Tuning a nanobody against a Fic/DOC family protein

The surface our nanobody covers is mostly helical, a mix of hydrophobic and polar side chains bordered by loops. It belongs to a Fic/DOC family protein from Gammaproteobacteria, possibly a single domain of it. Every structure and binding outcome here is computed, not measured.

The target: PYDLLYWCALHQALFGDIYHWAGELRTIDISKGTTRFCNINRITPEANRLFNQLAQENYLVGLPYDSLIVKLAENYSDLNVIHPFREGNGRAQRLLFEHIIIN

The starting nanobody: QVQLVETGGGLVQAGGSLRLSCVASGGTISGYAMGWFRQAPGKERDFVAGISSDGGRTYYQDSVKGRFTISRDNAKNTVYLQMNSLKPEDTAVYYCKALRISRSRLYPVGAVWGRGTLVTVSS

Numbering is sequential along each chain, not an antibody scheme. Each round edits the best design so far and is compared with it.

We begin with L99F in CDR3, where the leucine rests against target Leu5 and Tyr6. The edit is predicted to be severely damaging, and no reliable binding arrangement emerges. The ring is probably too bulky here, and leucine stays.

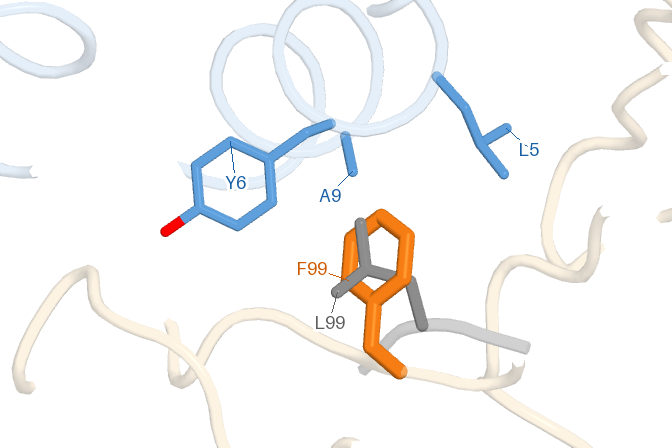
L99F near target Leu5, Tyr6 and Ala9, with the old side chain gray, the new one orange and the target blue. Dashes in these pictures mark polar contacts in a single prediction; the discussion ignores those that don't recur across predictions.

Round two pairs Y59R with R103S. Tyr59, in CDR2, lies against target Cys8 and Leu25, while Arg103, in CDR3, forms a salt bridge with target Asp17. The variant is less likely to bind, by the model, and its placement is uncertain. Losing either aromatic packing or the charge pair could explain that, and both edits are dropped.

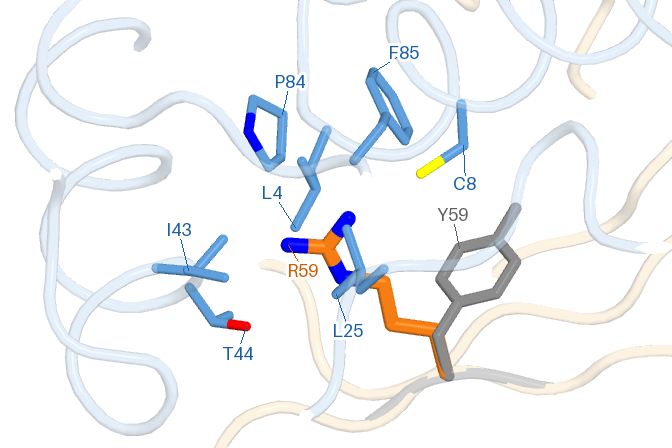
Y59R, overlaid on the earlier pose, near target Cys8, Leu25 and Thr44.

Next come Y107R and A111I in CDR3. The tyrosine grazes target His99, and the alanine has no lasting contact. Together the edits are expected to enhance affinity, so we keep them. Arg107 now lies against that histidine, and Ile111 brushes target Pro1 and Tyr6. Either longer reach may help.

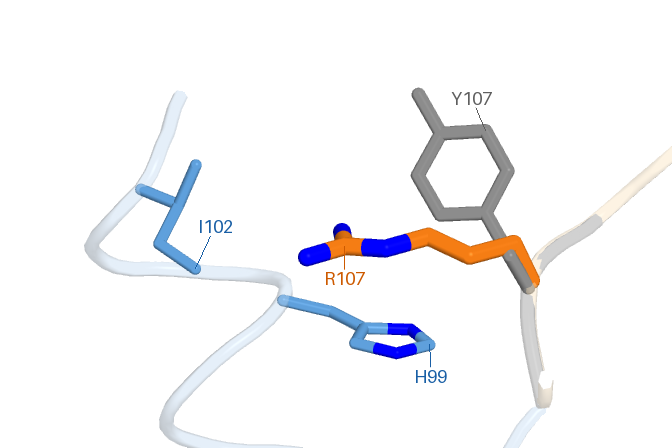
Y107R beside target His99 and Ile102.

Round four combines the reversal R107Y with P108I, replacing the residues against target His99 and Tyr6, respectively. Predicted affinity falls sharply, with no dependable pose, and neither edit survives. Besides undoing the arginine contact, the pair removes a proline that may shape the loop.

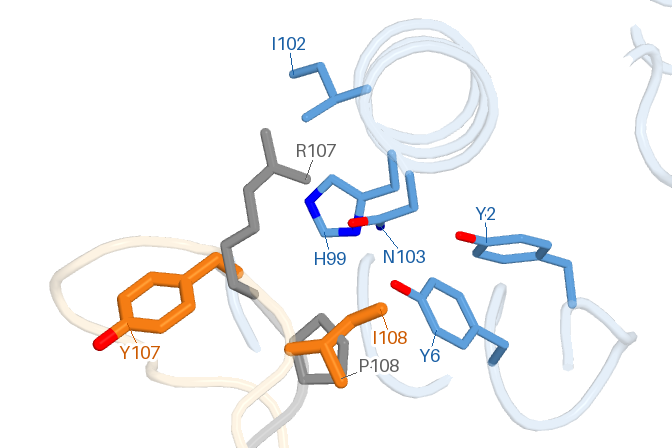
P108I and R107Y near target Tyr6, His99 and Ile102.

Now take G35Y in CDR1, where glycine only skims target Leu5. The model makes binding far less likely and cannot settle on a complex. There is probably no room for a ring, so glycine remains.

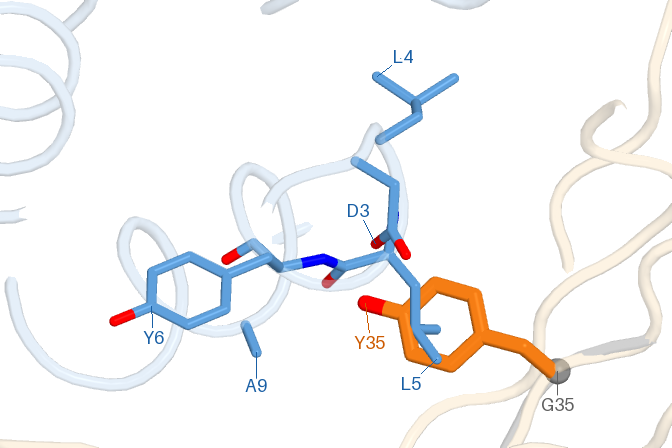
G35Y, overlaid on the earlier pose, near target Leu4, Leu5 and Tyr6.

Round six brings D54Q, L99D and R103F. Asp54, in CDR2, grazes target Gln12, Leu99 meets target Leu5, Tyr6 and Ala9, and Arg103 pairs with target Asp17. The trio is predicted to be very damaging and is discarded. Without a trustworthy structure, we can only suspect the charge placed on a hydrophobic patch or the lost salt bridge.

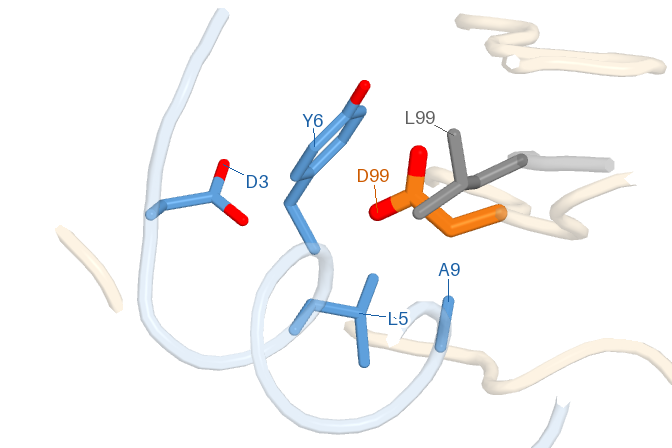
L99D near target Leu5, Tyr6 and Ala9.

With R57T in CDR2, we replace an arginine that pairs with target Glu24, touches Trp21 and hydrogen-bonds to the His20 backbone. This is predicted to be tolerated, with no real change. Threonine still touches target Glu24, suggesting that the salt bridge is dispensable here. With nothing gained, arginine stays.

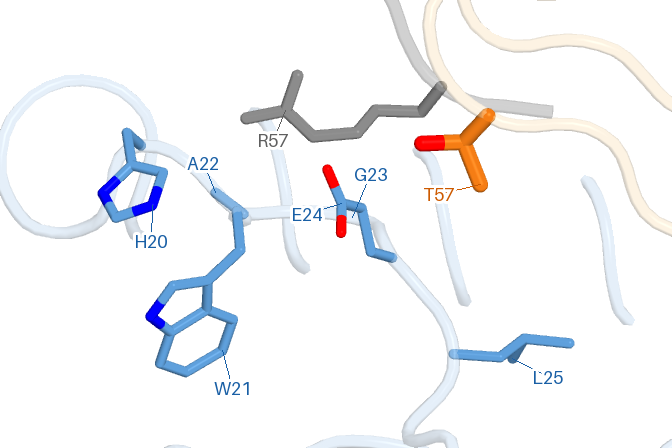
R57T near target His20, Trp21 and Glu24.

Round eight joins S52N and K97V. Ser52, in CDR2, lightly touches target Gln12. Lys97, in CDR3, pairs with target Asp3, hydrogen-bonds to the Pro1 backbone and rests on Leu5. We expect greatly reduced affinity, and keep neither edit. No clear pose forms, perhaps because valine cannot replace the lysine's polar bonds.

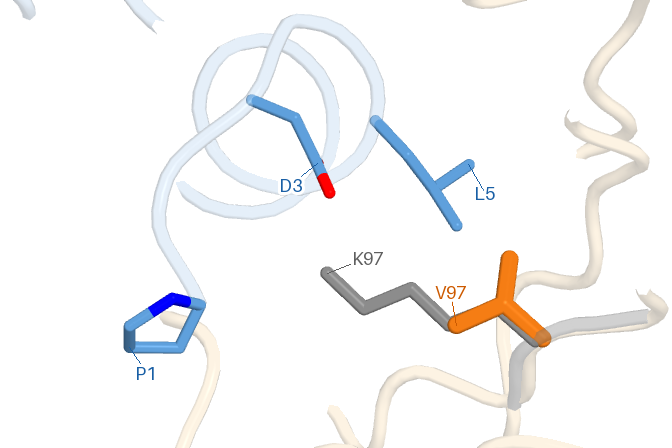
K97V, overlaid on the earlier pose, near target Pro1, Asp3 and Leu5.

Then we have L99V and P108H. The leucine covers target Leu5, Tyr6 and Ala9, and the proline meets the same tyrosine. This design is more likely to bind, by the model, and becomes the best so far. Valine preserves the leucine's contacts, histidine makes no steady ones, and framework Phe47 gains target Asn48. A smaller residue at 99 may seat better, although the contacts don't clearly explain the gain.

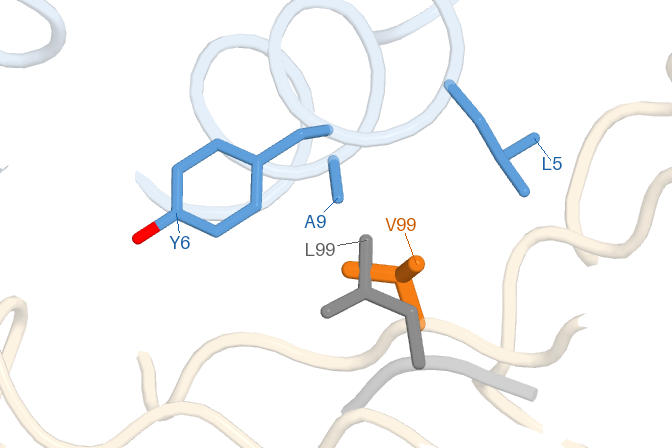
L99V against target Leu5, Tyr6 and Ala9.

Round ten tries G35S, Y59S and L106V. Gly35 skims target Leu5, and Tyr59 touches target Leu4 and Leu25. Leu106, in CDR3, nestles against target Ala13 and Leu95, its backbone bonded to target His99. Predicted binding suffers badly, the pose is unresolved, and all three are dropped. Crowding at 35 or lost packing at the other positions could be responsible.

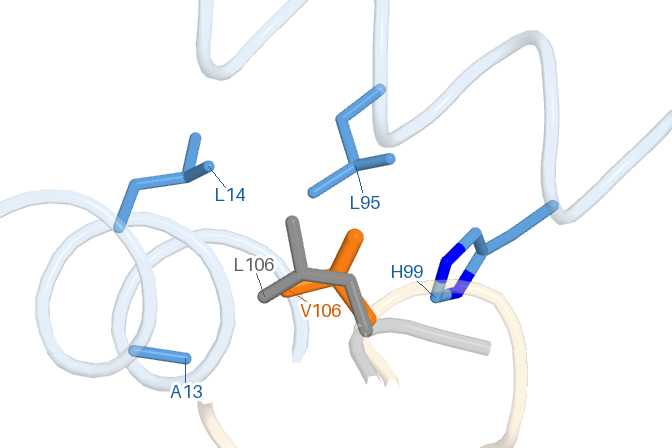
L106V near target Ala13, Leu14, Leu95 and His99.

Consider R57W with I111P. The arginine contacts target Glu24 and Thr27, and the isoleucine lies on target Tyr6. The pair is expected to reduce affinity substantially, and we leave it behind. Tryptophan keeps both neighbors without the salt bridge, while proline only grazes target Pro1. Since threonine was tolerated at 57, added bulk or a disturbed CDR3 seems likelier to blame than lost charge.

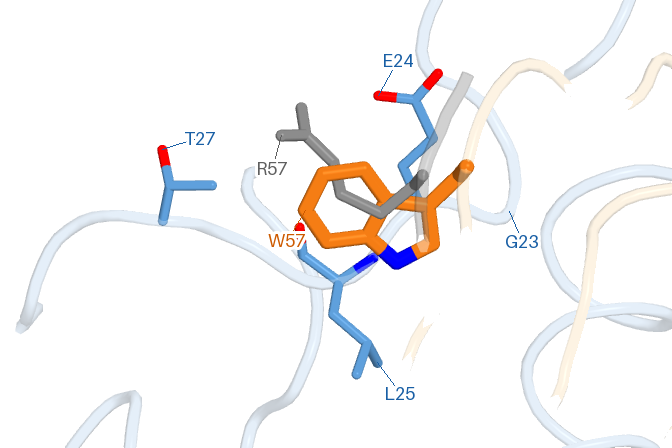
R57W beside target Glu24 and Thr27.

Round twelve is A33I in CDR1, where alanine touches only target Leu5. The edit is predicted to be advantageous and is carried forward. Isoleucine also reaches target Cys8, Ala9 and Gln12, and the binder's Gly31 backbone gains a hydrogen bond to that glutamine. The larger hydrophobic group probably fills unused space along the helix.

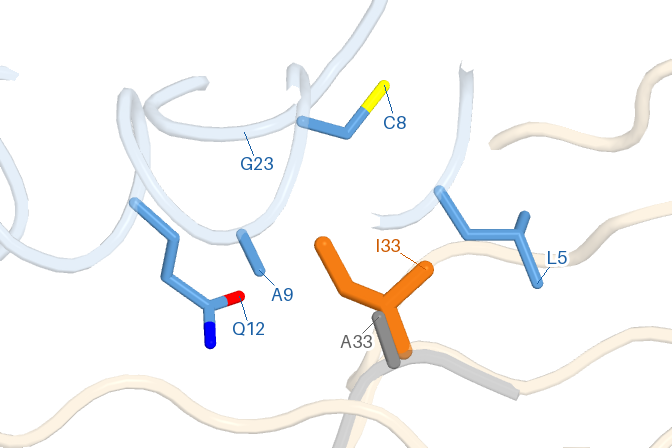
A33I against target Leu5, Cys8, Ala9 and Gln12.

Now I33V, K97L and R103K arrive together. Ile33 spans that helical patch, while Lys97 and Arg103 pair with target Asp3 and Asp17. By the model, binding becomes much less likely, with no convincing complex, so none is retained. Valine offers less surface, leucine has no charge and lysine has less reach than arginine, and any of these might matter.

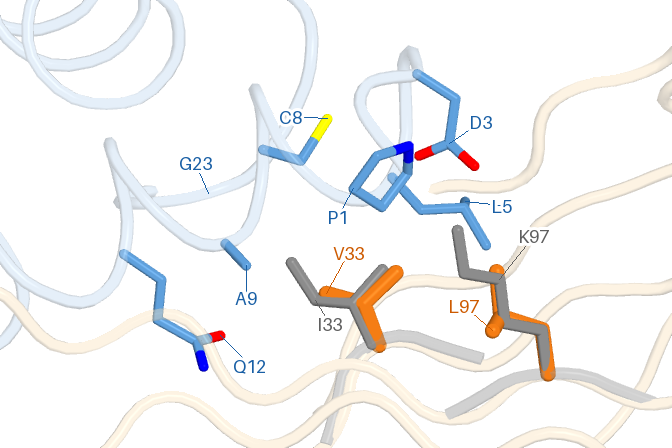
I33V and K97L, overlaid on the earlier pose, near target Asp3, Leu5 and Cys8.

Round fourteen makes G31L, K97R and R103F, altering the glycine bonded to target Gln12 and the same two salt-bridge partners. Heavy damage is predicted, and the set is rejected. The binder cannot be placed reliably. Arginine preserves the charge at 97, but phenylalanine cannot pair with target Asp17, and leucine may crowd CDR1.

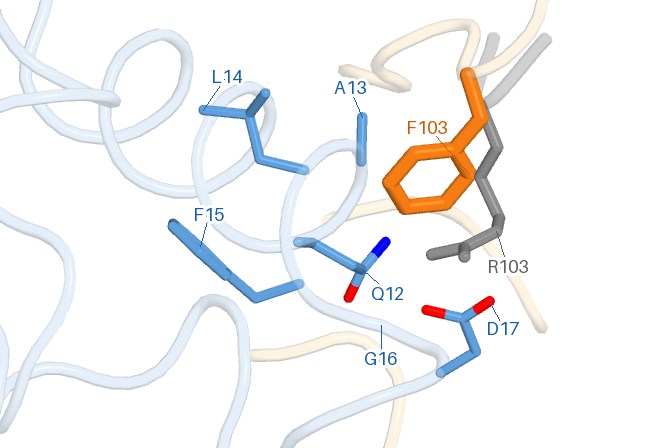
R103F, overlaid on the earlier pose, near target Ala13, Gly16 and Asp17.

We turn to I33G and I111T, replacing the isoleucines on the target's Leu5-to-Gln12 stretch and on its Tyr6. Expected affinity drops steeply, so both isoleucines stay. Glycine barely reaches target Leu5, threonine shifts to target Pro1, and the Gly31 hydrogen bond disappears. Lost hydrophobic coverage is the likely cause.

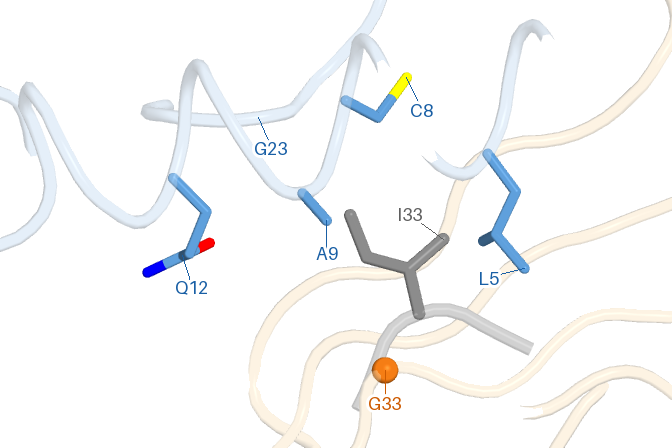
I33G near target Leu5, Cys8, Ala9 and Gln12.

Round sixteen couples R57F and Y59K. Arg57 pairs with target Glu24, and Tyr59 rests on target Leu25 and bonds to its backbone. The variant is far less likely to bind, by the model, and is set aside. It yields no credible pose; a ring at 57 or a long positive chain at 59 may suit this loop poorly.

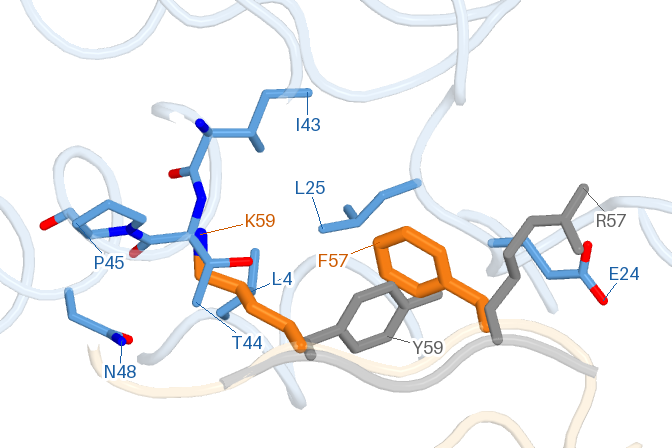
R57F and Y59K, overlaid on the earlier pose, near target Glu24, Leu25 and Thr44.

Next are D54K, Y59N and H108P. Asp54 sits near the like-charged target Glu24, Tyr59 rests on target Leu25, and His108 has no stable partner. These edits are expected to enhance affinity, and we adopt them. Lys54 makes no steady contact, but the repulsion is gone, and the binder's Ser52 now hydrogen-bonds to target Glu24. Asn59 keeps target Leu25 and bonds to Thr44, while Pro108 returns to target Tyr6. Each could contribute.

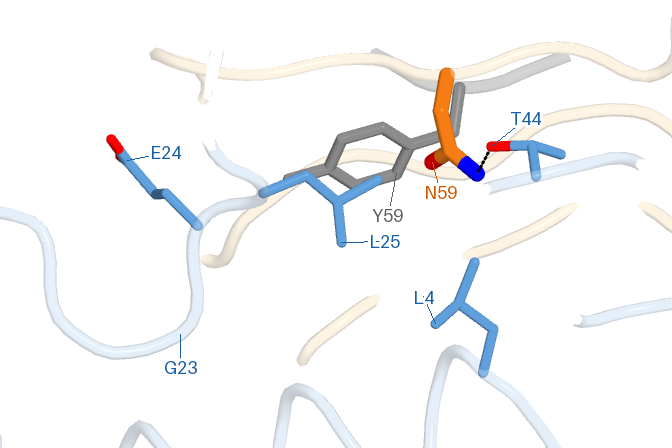
Y59N near target Leu25 and Thr44.

Round eighteen applies S52F and R57I. Both old residues engage target Glu24, and the arginine also bonds to the target's Leu25 backbone. The pair is predicted to be damaging and is not kept. Phenylalanine reaches target Cys8, Gln12 and Gly23, and isoleucine touches target Trp21 and Glu24. That packing apparently fails to repay the lost polar bonds.

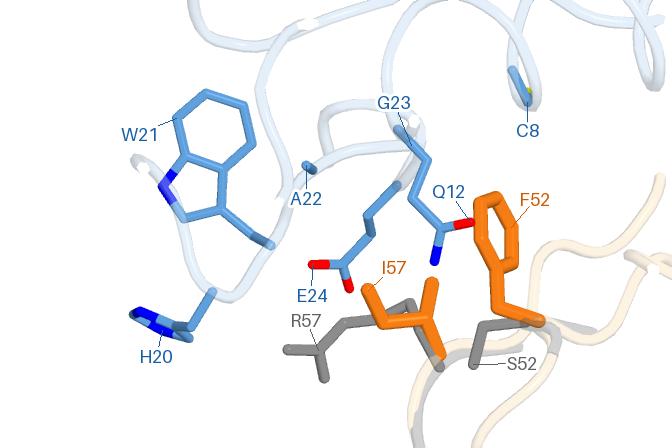
R57I and S52F, with the old binder overlaid on the new pose, near target Gln12, Trp21 and Glu24.

The best design overall comes from round seventeen and carries A33I, D54K, Y59N, L99V, Y107R and A111I. It has a confidently modelled interface and is predicted to be far more likely to bind than the start.

Its sequence: QVQLVETGGGLVQAGGSLRLSCVASGGTISGYIMGWFRQAPGKERDFVAGISSKGGRTNYQDSVKGRFTISRDNAKNTVYLQMNSLKPEDTAVYYCKAVRISRSRLRPVGIVWGRGTLVTVSS

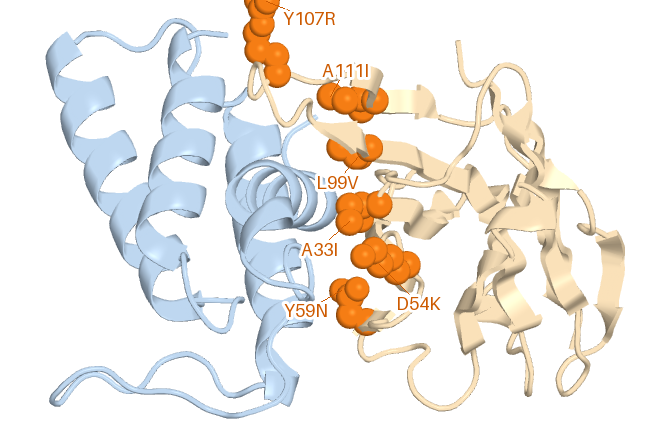
The final complex, with the target pale blue, the binder pale orange and side chains that differ from the start as orange spheres.

So what does this target want? The predictions favor fitted hydrophobic side chains along its helix from Leu5 to Ala13: the binder's Ile33, Val99, Ile101 and Ile111, with Leu106 reaching target Leu14 and Leu95. Isoleucine at 33 has the clearest support, having been tested alone, whereas rings at 35 and 99 are to be avoided.

Around that core, they favor keeping the binder's Lys97 and Arg103 opposite target Asp3 and Asp17, though neither was changed in isolation. Beside target Glu24, Leu25 and Thr44, the preferred CDR2 is polar, with serine at 52, no negative charge at 54, arginine or possibly threonine at 57, and asparagine at 59. Large hydrophobic groups at 52 and 57, and positive charges at 59, appear only in combinations predicted to bind less well.